# Side-chain swaps in a nanobody against a Pseudomonas PIN domain protein

The site on this Pseudomonas PIN domain-containing protein posed a problem of mixed chemistry. Its helices and loops placed acidic side chains close to nonpolar ones, so a binder had to cover greasy surface without leaving charged groups stripped of water and unpaired. All structures were computed, and every statement about binding was inferred from them rather than measured.

Target sequence: MALKLFIDNDVILKLAQYGMLEHLPKLFTRSEKIQVSVLDSARYKLLPKQNPLKLCKSEEAAAQISTLLGLAHKISASDVDLDVLEKLHAVPGIDAGEALLFAAAAADAECVVLTGDKRALIGLSEHHLEAIAPSLKCKIITLEGLIWGFVEHDHTGTQHAIRSNPAVDKALTMVFGVSTAATEESVQAGLNSYVGHVRKLLGEMINNGPPFD

Starting nanobody: EVQLVESGGGVVQPGGSLRLSCAASGFTFGDYRMEWVRQAPGKGPEWVSSIGALLGYTLYADSVKGRFTISRDNSKNTLYLQMNSLRPEDTALYYCARGKHSFGRPTPGYYDYSSQGTLVTVSS

A model of the two together, with the target as the first chain:
Amino acid sequence: MALKLFIDNDVILKLAQYGMLEHLPKLFTRSEKIQVSVLDSARYKLLPKQNPLKLCKSEEAAAQISTLLGLAHKISASDVDLDVLEKLHAVPGIDAGEALLFAAAAADAECVVLTGDKRALIGLSEHHLEAIAPSLKCKIITLEGLIWGFVEHDHTGTQHAIRSNPAVDKALTMVFGVSTAATEESVQAGLNSYVGHVRKLLGEMINNGPPFD
Amino acid sequence: EVQLVESGGGVVQPGGSLRLSCAASGFTFGDYRMEWVRQAPGKGPEWVSSIGALLGYTLYADSVKGRFTISRDNSKNTLYLQMNSLRPEDTALYYCARGKHSFGRPTPGYYDYSSQGTLVTVSS
Repeated sequence: MALKLFIDNDVILKLAQYGMLEHLPKLFTRSEKIQVSVLDSARYKLLPKQNPLKLCKSEEAAAQISTLLGLAHKISASDVDLDVLEKLHAVPGIDAGEALLFAAAAADAECVVLTGDKRALIGLSEHHLEAIAPSLKCKIITLEGLIWGFVEHDHTGTQHAIRSNPAVDKALTMVFGVSTAATEESVQAGLNSYVGHVRKLLGEMINNGPPFD
Repeated sequence: EVQLVESGGGVVQPGGSLRLSCAASGFTFGDYRMEWVRQAPGKGPEWVSSIGALLGYTLYADSVKGRFTISRDNSKNTLYLQMNSLRPEDTALYYCARGKHSFGRPTPGYYDYSSQGTLVTVSS
């Protein structure tokens, strides 16, 4: 059976800007097959016809996104429990796209959700969705969690990618070092702190990884 | 030991075509971005094209876009460059190169191993 990766648009964009999107399968080596699933909006939001390089910041990032979207499955409202979707969408901080991501993950036995939207995660934590939370057990992976997995795979390559693209994500830029490169120990402590904070918010919904599968 | 061995160079008239191959060994080929680089007589190295490891995305220098096609066959550990509509200014030593990290920043010319090169001459 394939492991399904439900990926929000911001994670797709930031990983592409770091040159790391194509390497995403390296984080899921225990699964026989990986299926990437994205929102219907991904193509027109991430590769707008007029000027995709303004958003992507490089031809490399645009090429990685375009190739991923050509291989990805689209998440459909017909694949989810509509009552679950409505309850999630009613939560302040969770928009229609995030509601669909979480609802799809709640309905699927072998999946993870890759998300960086802190407002959606706060909304999920504050609204006590007891009927839905068990279905999300160990499924949520944040951007900082993904970067932690990449660090464990190749610290030098990850630090190079992050520090070469300091405008992509301010928190990650601070973790890896602004003026000088942070030590490996400092990077791991910083990433653990960010993941630990989200774990305090979401509890068992946060994936235990790395390894994530 | 990492080895990259290229072939397919030769002499061709303007407008002609050639296909270069690069056989890889000594590493997990499918994990690495691969590149073609060329060096014209008396000039420095010029990046030509890159192909991604796992997604297979492609990038080209402006001077070759629309004329050259990079591809790879991971089951054969082989990189290819199809060169069409060749011009005299494409005359160069062509060599293949491996990206520096098993993953990382997609910067053209950022590599750690290269082949010795195969000569392509485009002349009347």

Residues were numbered sequentially along each chain, not by an antibody scheme. All swaps were in the binder, and each mutant was compared with the incumbent, the best design up to that point.

## S102K+Y110D

Binder S102 only grazed target H23 and K26, while binder Y110 rested against target H160. Binding-wise, the mutant was predicted to be improved, and it became the incumbent.

K102 formed a backbone hydrogen bond to target H23, and D110 made no lasting contact. Binder H101 now lay against target H160, binder L59 reached target A63, and binder D31 formed a salt bridge with target K26, while the bridge from binder K65 to target E59 was lost. Lysine may have suited this acidic surface, but the effects of the swaps were not separated.

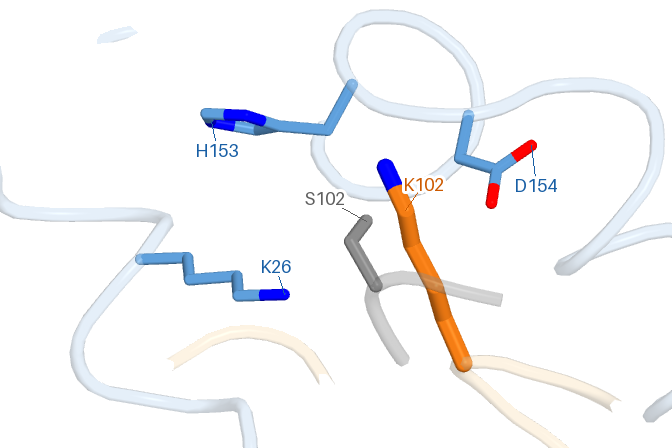
S102K with target K26, H153 and D154, showing the old side chain in gray, the new one in orange and target residues in blue. These views use one predicted model apiece and draw its polar contacts as dashes; the description keeps to bonds found in a majority of the models.

## L55N

Binder L55 lay against target E22 and L68. The swap to asparagine was flagged as a predicted affinity gain and was carried forward.

N55 traded that packing for a backbone hydrogen bond to target E22, and binder G56 gained backbone hydrogen bonds to target E22 and T67. Binder L54, Y57 and L59 each lost some packing. The benefit may have come from a shift in the loop's backbone more than from the amide itself.

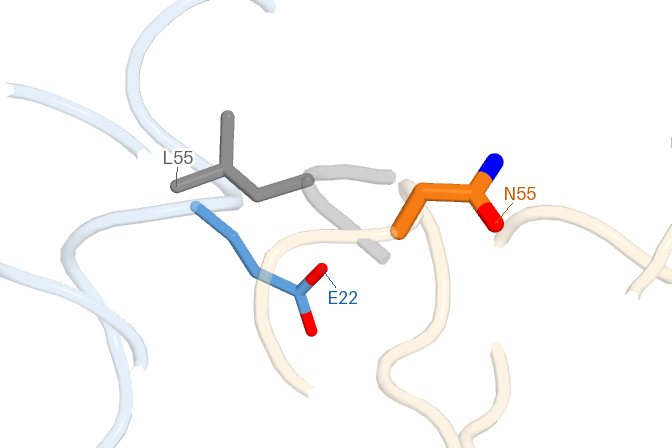
L55N beside target E22, with the old binder laid onto the new pose.

## G56S+G104W

Both binder glycines made backbone hydrogen bonds, G56 to target E22 and T67, and G104 to the main chain of target Y18. The predicted effect on the binder's hold was a severe loosening, and the incumbent stayed.

The mutant could not be placed reliably on the target. Such close backbone approaches may have left little room for side chains, especially an indole, although either swap could have been responsible.

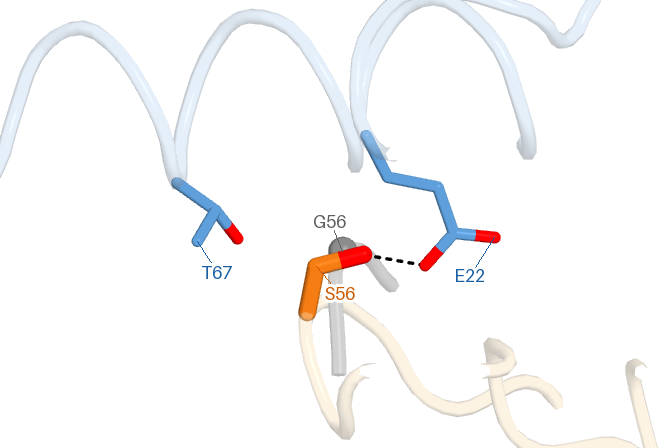
G56S with target E22 and T67.

## G104T+R105T

Binder G104 bonded to the backbone of target Y18. Binder R105 leaned on target S58 and hydrogen-bonded to target N165 and the backbone of target K57. With both threonines introduced, predicted affinity fell sharply, and the pair was dropped.

T104 only brushed target Y18, G19 and E60, and T105 hardly reached target E60. Binder G56 also lost its bond to target E22. New packing of binder Y57 on target E22 and binder K102 on target D154 did not compensate. Adjacent β-branched residues plausibly distorted the loop.

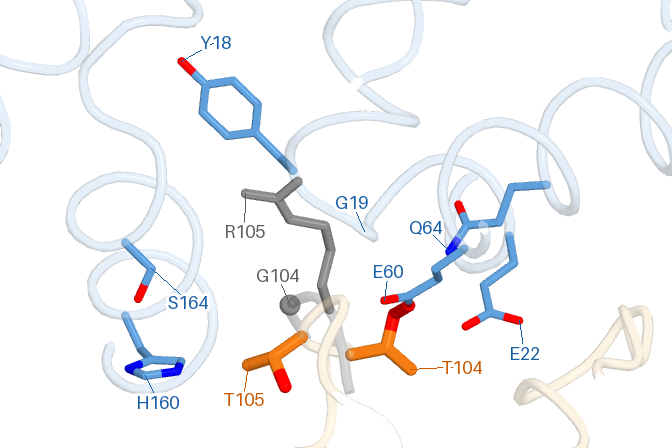
R105T and G104T among target Y18, G19, E60 and H160.

## K102S+G104L

Binder K102, which made a backbone hydrogen bond to target H23, reverted to serine, and leucine replaced the glycine paired with target Y18. In binding terms, the mutant was predicted to be badly impaired, and it was set aside.

No dependable bound arrangement emerged. Serine at 102 had been compatible with a modelled complex in the starting design, so suspicion fell more on leucine crowding the backbone contact at 104.

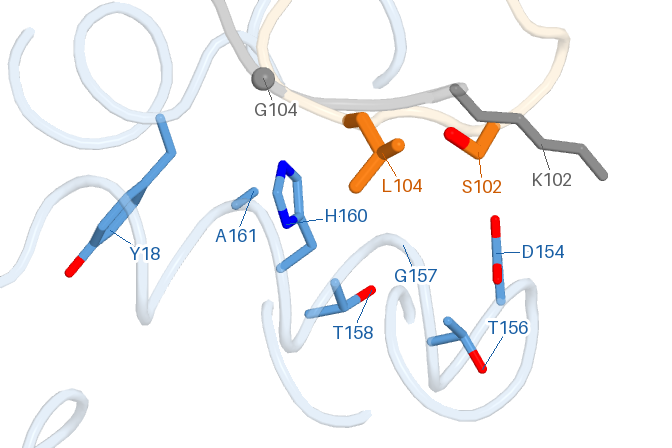
G104L and K102S near target Y18, D154, G157 and H160.

## Y57R

The ring of binder Y57 lay along target E60, A63 and Q64. The swap was flagged as a large predicted affinity loss, and tyrosine was retained.

The mutant's position on the target was uncertain. Arginine offered a charge complementary to target E60, but its flexible chain was probably a poor substitute for a broad ring against this helix.

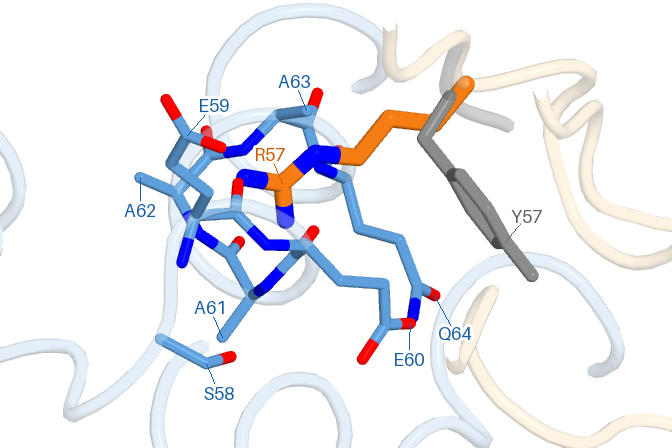
Y57R laid onto the earlier design's pose, near target E59, E60, A63 and Q64.

## P108R

Binder P108 had no consistent contact with the target. Changing it to arginine left the predicted hold neither appreciably tighter nor looser, and the incumbent stayed.

R108 formed a salt bridge with target E59, while binder N55 lost its backbone bond to target E22. These changes may have cancelled, or the ion pair may have only just repaid the cost of shedding water.

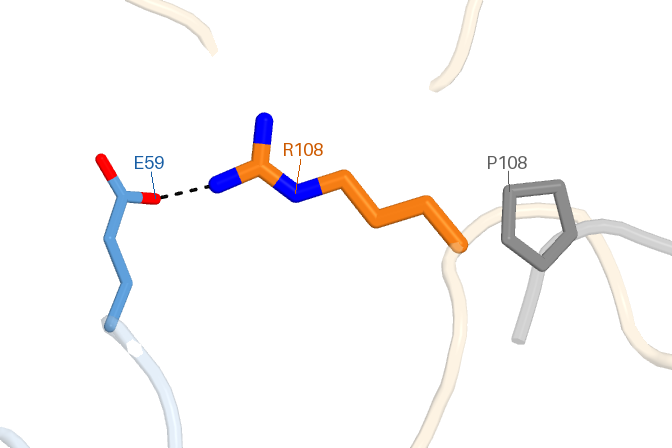
P108R with target E59.

## F103Q

Binder F103 nestled among target M20, H23, F150, D154, G157 and T158. With glutamine introduced, computed affinity fell steeply, and the swap was rejected.

The mutant yielded no trustworthy complex. A flexible, polar amide probably could not fill this partly nonpolar pocket as the phenyl ring had.

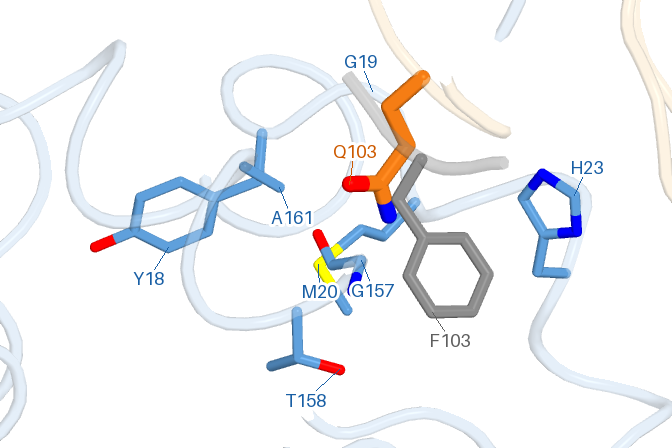
F103Q laid onto the earlier design's pose, among target M20, H23, G157 and T158.

## L59I+R105I

Binder L59 rested on target E59 and E60, and binder R105 engaged target K57, S58 and N165. Binding-wise, the mutant was modelled as greatly impaired, and neither swap was kept.

Its contacts could not be assigned with confidence. Isoleucine branches next to the backbone and might have fitted poorly at either position, but the two effects could not be told apart.

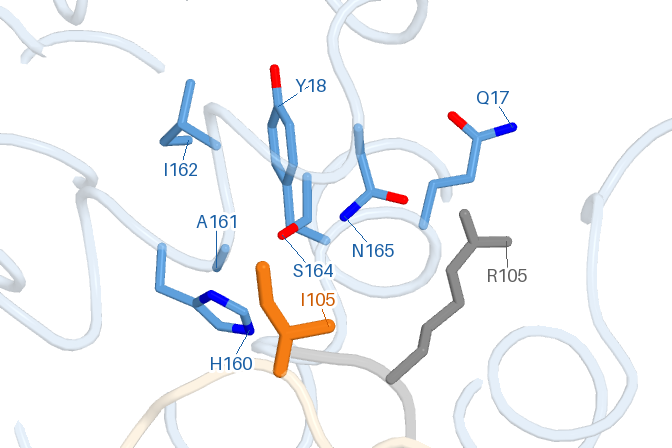
R105I laid onto the earlier design's pose, near target Y18, H160, S164 and N165.

## N55P+F103Y+R105Q

Binder N55 made a backbone bond to target E22, binder F103 filled the pocket by target M20 and F150, and binder R105 reached target K57, S58 and N165. The combination was flagged for a large expected loss of affinity and was discarded.

No reliable binding geometry was found. Proline lacks a backbone NH, tyrosine adds a hydroxyl that the pocket might not accept, and glutamine removes a charge. Any of these could have contributed.

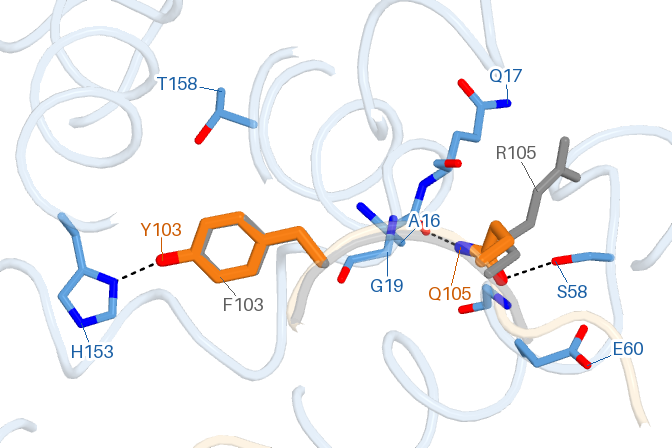
F103Y and R105Q near target G19, S58, E60 and T158.

## G30S

Binder G30 made only glancing contact with target K26. The change had essentially no effect on the predicted hold, and glycine stayed.

S30 likewise only skimmed target K26, suggesting that this peripheral position had room for a small side chain but little to offer it.

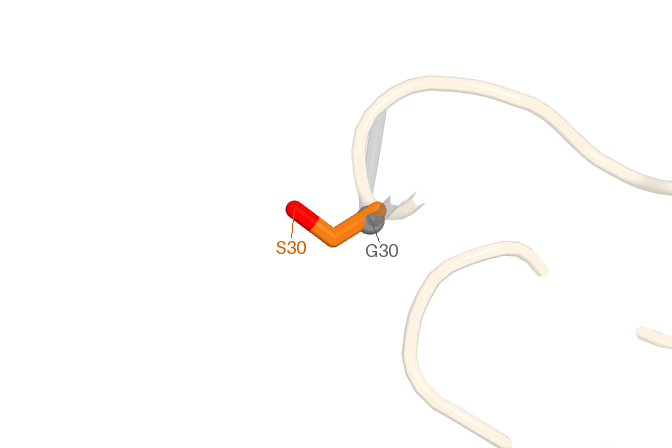
G30S, with no target residue close enough to be drawn.

## Y57I+P106A

Binder Y57 covered target E60, A63 and Q64, and binder P106 also pressed against target E60. With these swaps introduced, predicted affinity fell far below that of the incumbent, which was retained.

The bound pose was unresolved. Removal of the tyrosine ring was a plausible cause, given Y57R, although losing proline could also have slackened its loop.

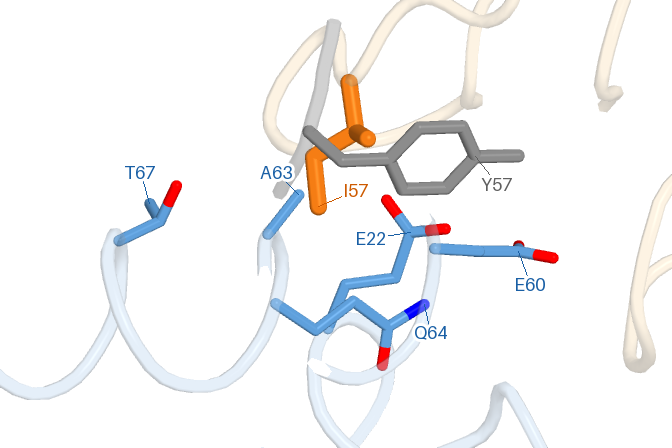
Y57I with target E22, E60, A63, Q64 and T67.

## L59W+F103M+G104A

Binder L59 touched target E59 and E60, binder F103 occupied the pocket around target M20, and binder G104 paired with target Y18. For binding, the mutant was predicted to be severely impaired, and it was not adopted.

No credible interface was available to inspect. Added bulk at 59, loss of the ring at 103 and a methyl group at 104 were all possible causes. Like the earlier replacements of G104, this one was not made alone.

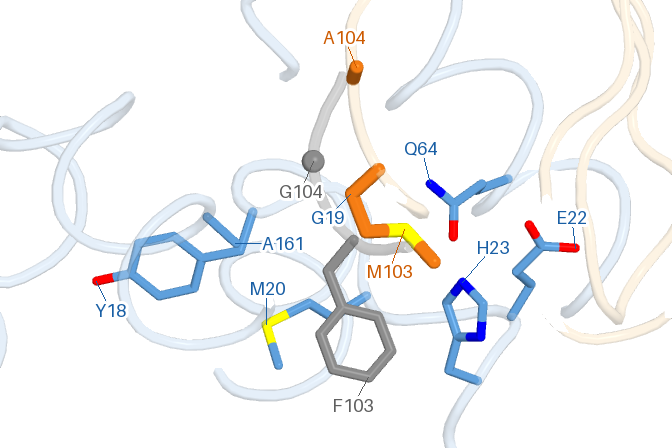
F103M and G104A laid onto the earlier design's pose, near target Y18, G19, M20 and H23.

## R105E

Binder R105 hydrogen-bonded to target N165 and the main chain of target K57, and lay against target S58. The charge reversal was flagged as a large computed affinity loss, and the incumbent stayed.

The mutant found no well-defined seat on the target. A carboxylate near target E60 would probably have been repelled, so the result did not distinguish the harm of adding glutamate from any cost of losing arginine.

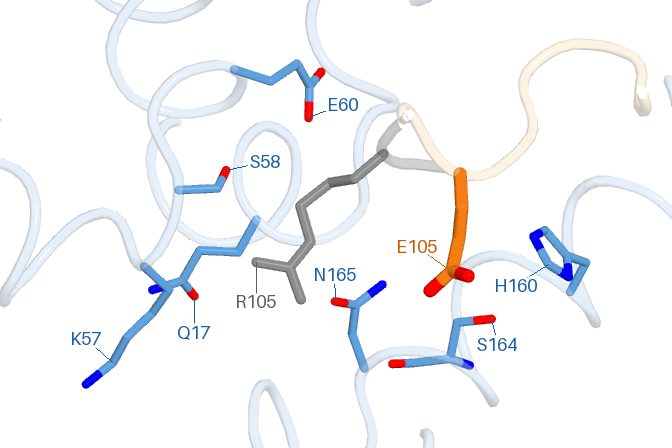
R105E laid onto the earlier design's pose, near target K57, S58, E60 and N165.

## L54A+N55F+G56L

Binder L54, N55 and G56 all made backbone hydrogen bonds to target E22. L54 also rested on that glutamate, and G56 bonded to target T67. The predicted effect on the binder's hold was a plain loosening, and the swaps were dropped.

A54 and F55 kept their backbone bonds, and F55 spread over target L21, E22, Q64, T67 and L68. However, A54 lost the leucine's packing, and L56 had no stable contact. Those losses may have outweighed the broader coverage at 55.

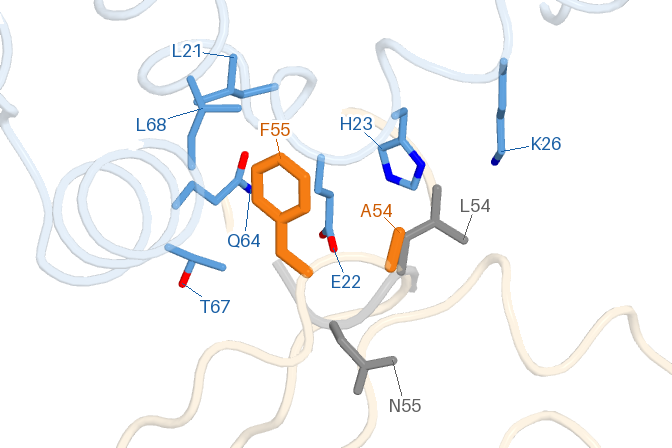
N55F and L54A with target L21, E22, K26, T67 and L68.

## N55L+R105G+P108R

Binder N55 made a backbone bond to target E22, binder R105 contacted target K57, S58 and N165, and binder P108 had no regular partner. With all three swaps introduced, predicted affinity rose, and the mutant became the incumbent.

L55 kept the backbone bond and settled against target E22, P25 and L68. G105 only grazed target E60, H160 and N165, while R108 formed a salt bridge with target E59. Binder L54 shifted its packing from target E22 to K26, binder Y57 and L59 regained target E22 and A63 respectively, and binder G56 lost its bond to target T67.

The contacts of R105 were therefore dispensable in this setting. Because P108R alone had been neutral and leucine at 55 had earlier ranked below asparagine, the gain may have depended on the combination. Glycine perhaps let the loop relax while R108 supplied positive charge, but no single swap could be credited.

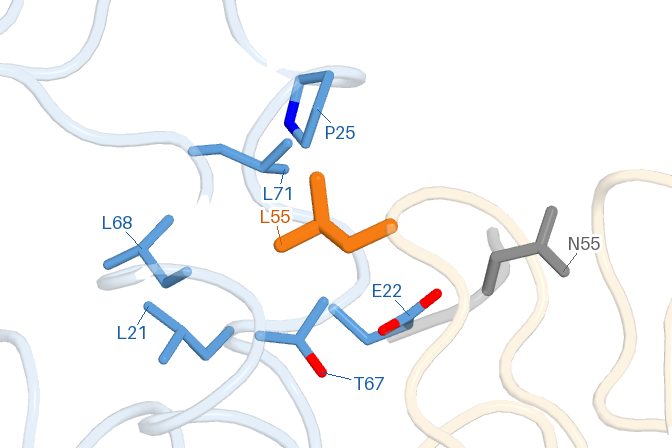
N55L with target L21, E22, P25, T67, L68 and L71.

## G52N+T107L

Binder G52 was in marginal contact with target E22, and binder T107 sat against target E60. Binding-wise, the mutant was predicted to be heavily impaired, and the incumbent stayed.

The complex could not be modelled with confidence. Asparagine may have crowded the loop around target E22, or leucine may have fitted poorly beside target E60, but no contacts were available to decide.

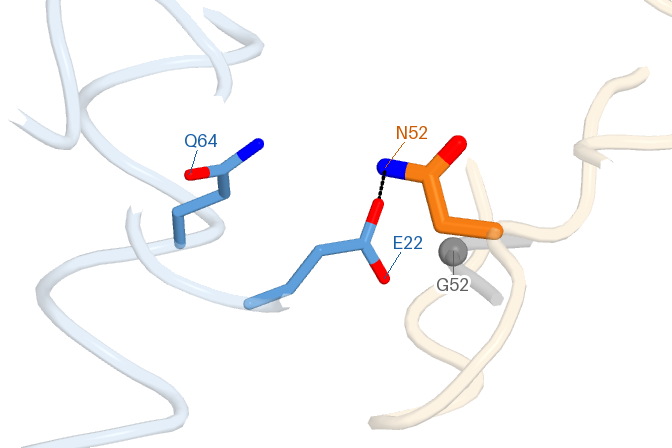
G52N with target E22 and Q64.

## Final design: S102K+R105G+P108R+Y110D

The best design overall was the incumbent produced by N55L+R105G+P108R. It ranked far above the start in predicted binding, and its interface was modelled with confidence. Position 55 had returned to its original leucine, leaving four net swaps.

Final nanobody: EVQLVESGGGVVQPGGSLRLSCAASGFTFGDYRMEWVRQAPGKGPEWVSSIGALLGYTLYADSVKGRFTISRDNSKNTLYLQMNSLRPEDTALYYCARGKHKFGGPTRGDYDYSSQGTLVTVSS

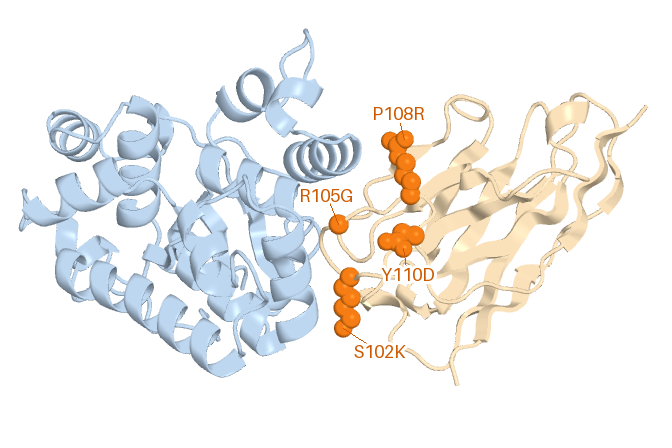
The whole final complex, with the target in pale blue, the binder in pale orange and side chains that differ from the start as orange spheres.

## What the predictions favored

The clearest preferences, each supported by a single swap, were for two aromatic binder residues: F103 in the pocket formed by target M20, H23, F150, D154, G157 and T158, and Y57 along the helix bearing target E60, A63 and Q64. Backbone hydrogen bonds carried much of the rest, from binder residues 53 to 56 to target E22, from binder K102 to target H23, and from binder G104 to target Y18. Binder position 55 accepted leucine or asparagine depending on context, and leucines at 54 and 59 added packing.

The favored design also matched charges, pairing binder D31, K102 and R108 with target K26, D154 and E59 respectively, although a new salt bridge did not ensure a gain. Binder position 105 accommodated arginine, or glycine in the company of L55 and R108.

The predictions argued against glutamate at binder position 105 and against replacing either aromatic ring. They also favored keeping binder glycines 52, 56 and especially 104, where the loops approached the target, although that evidence came only from combined swaps.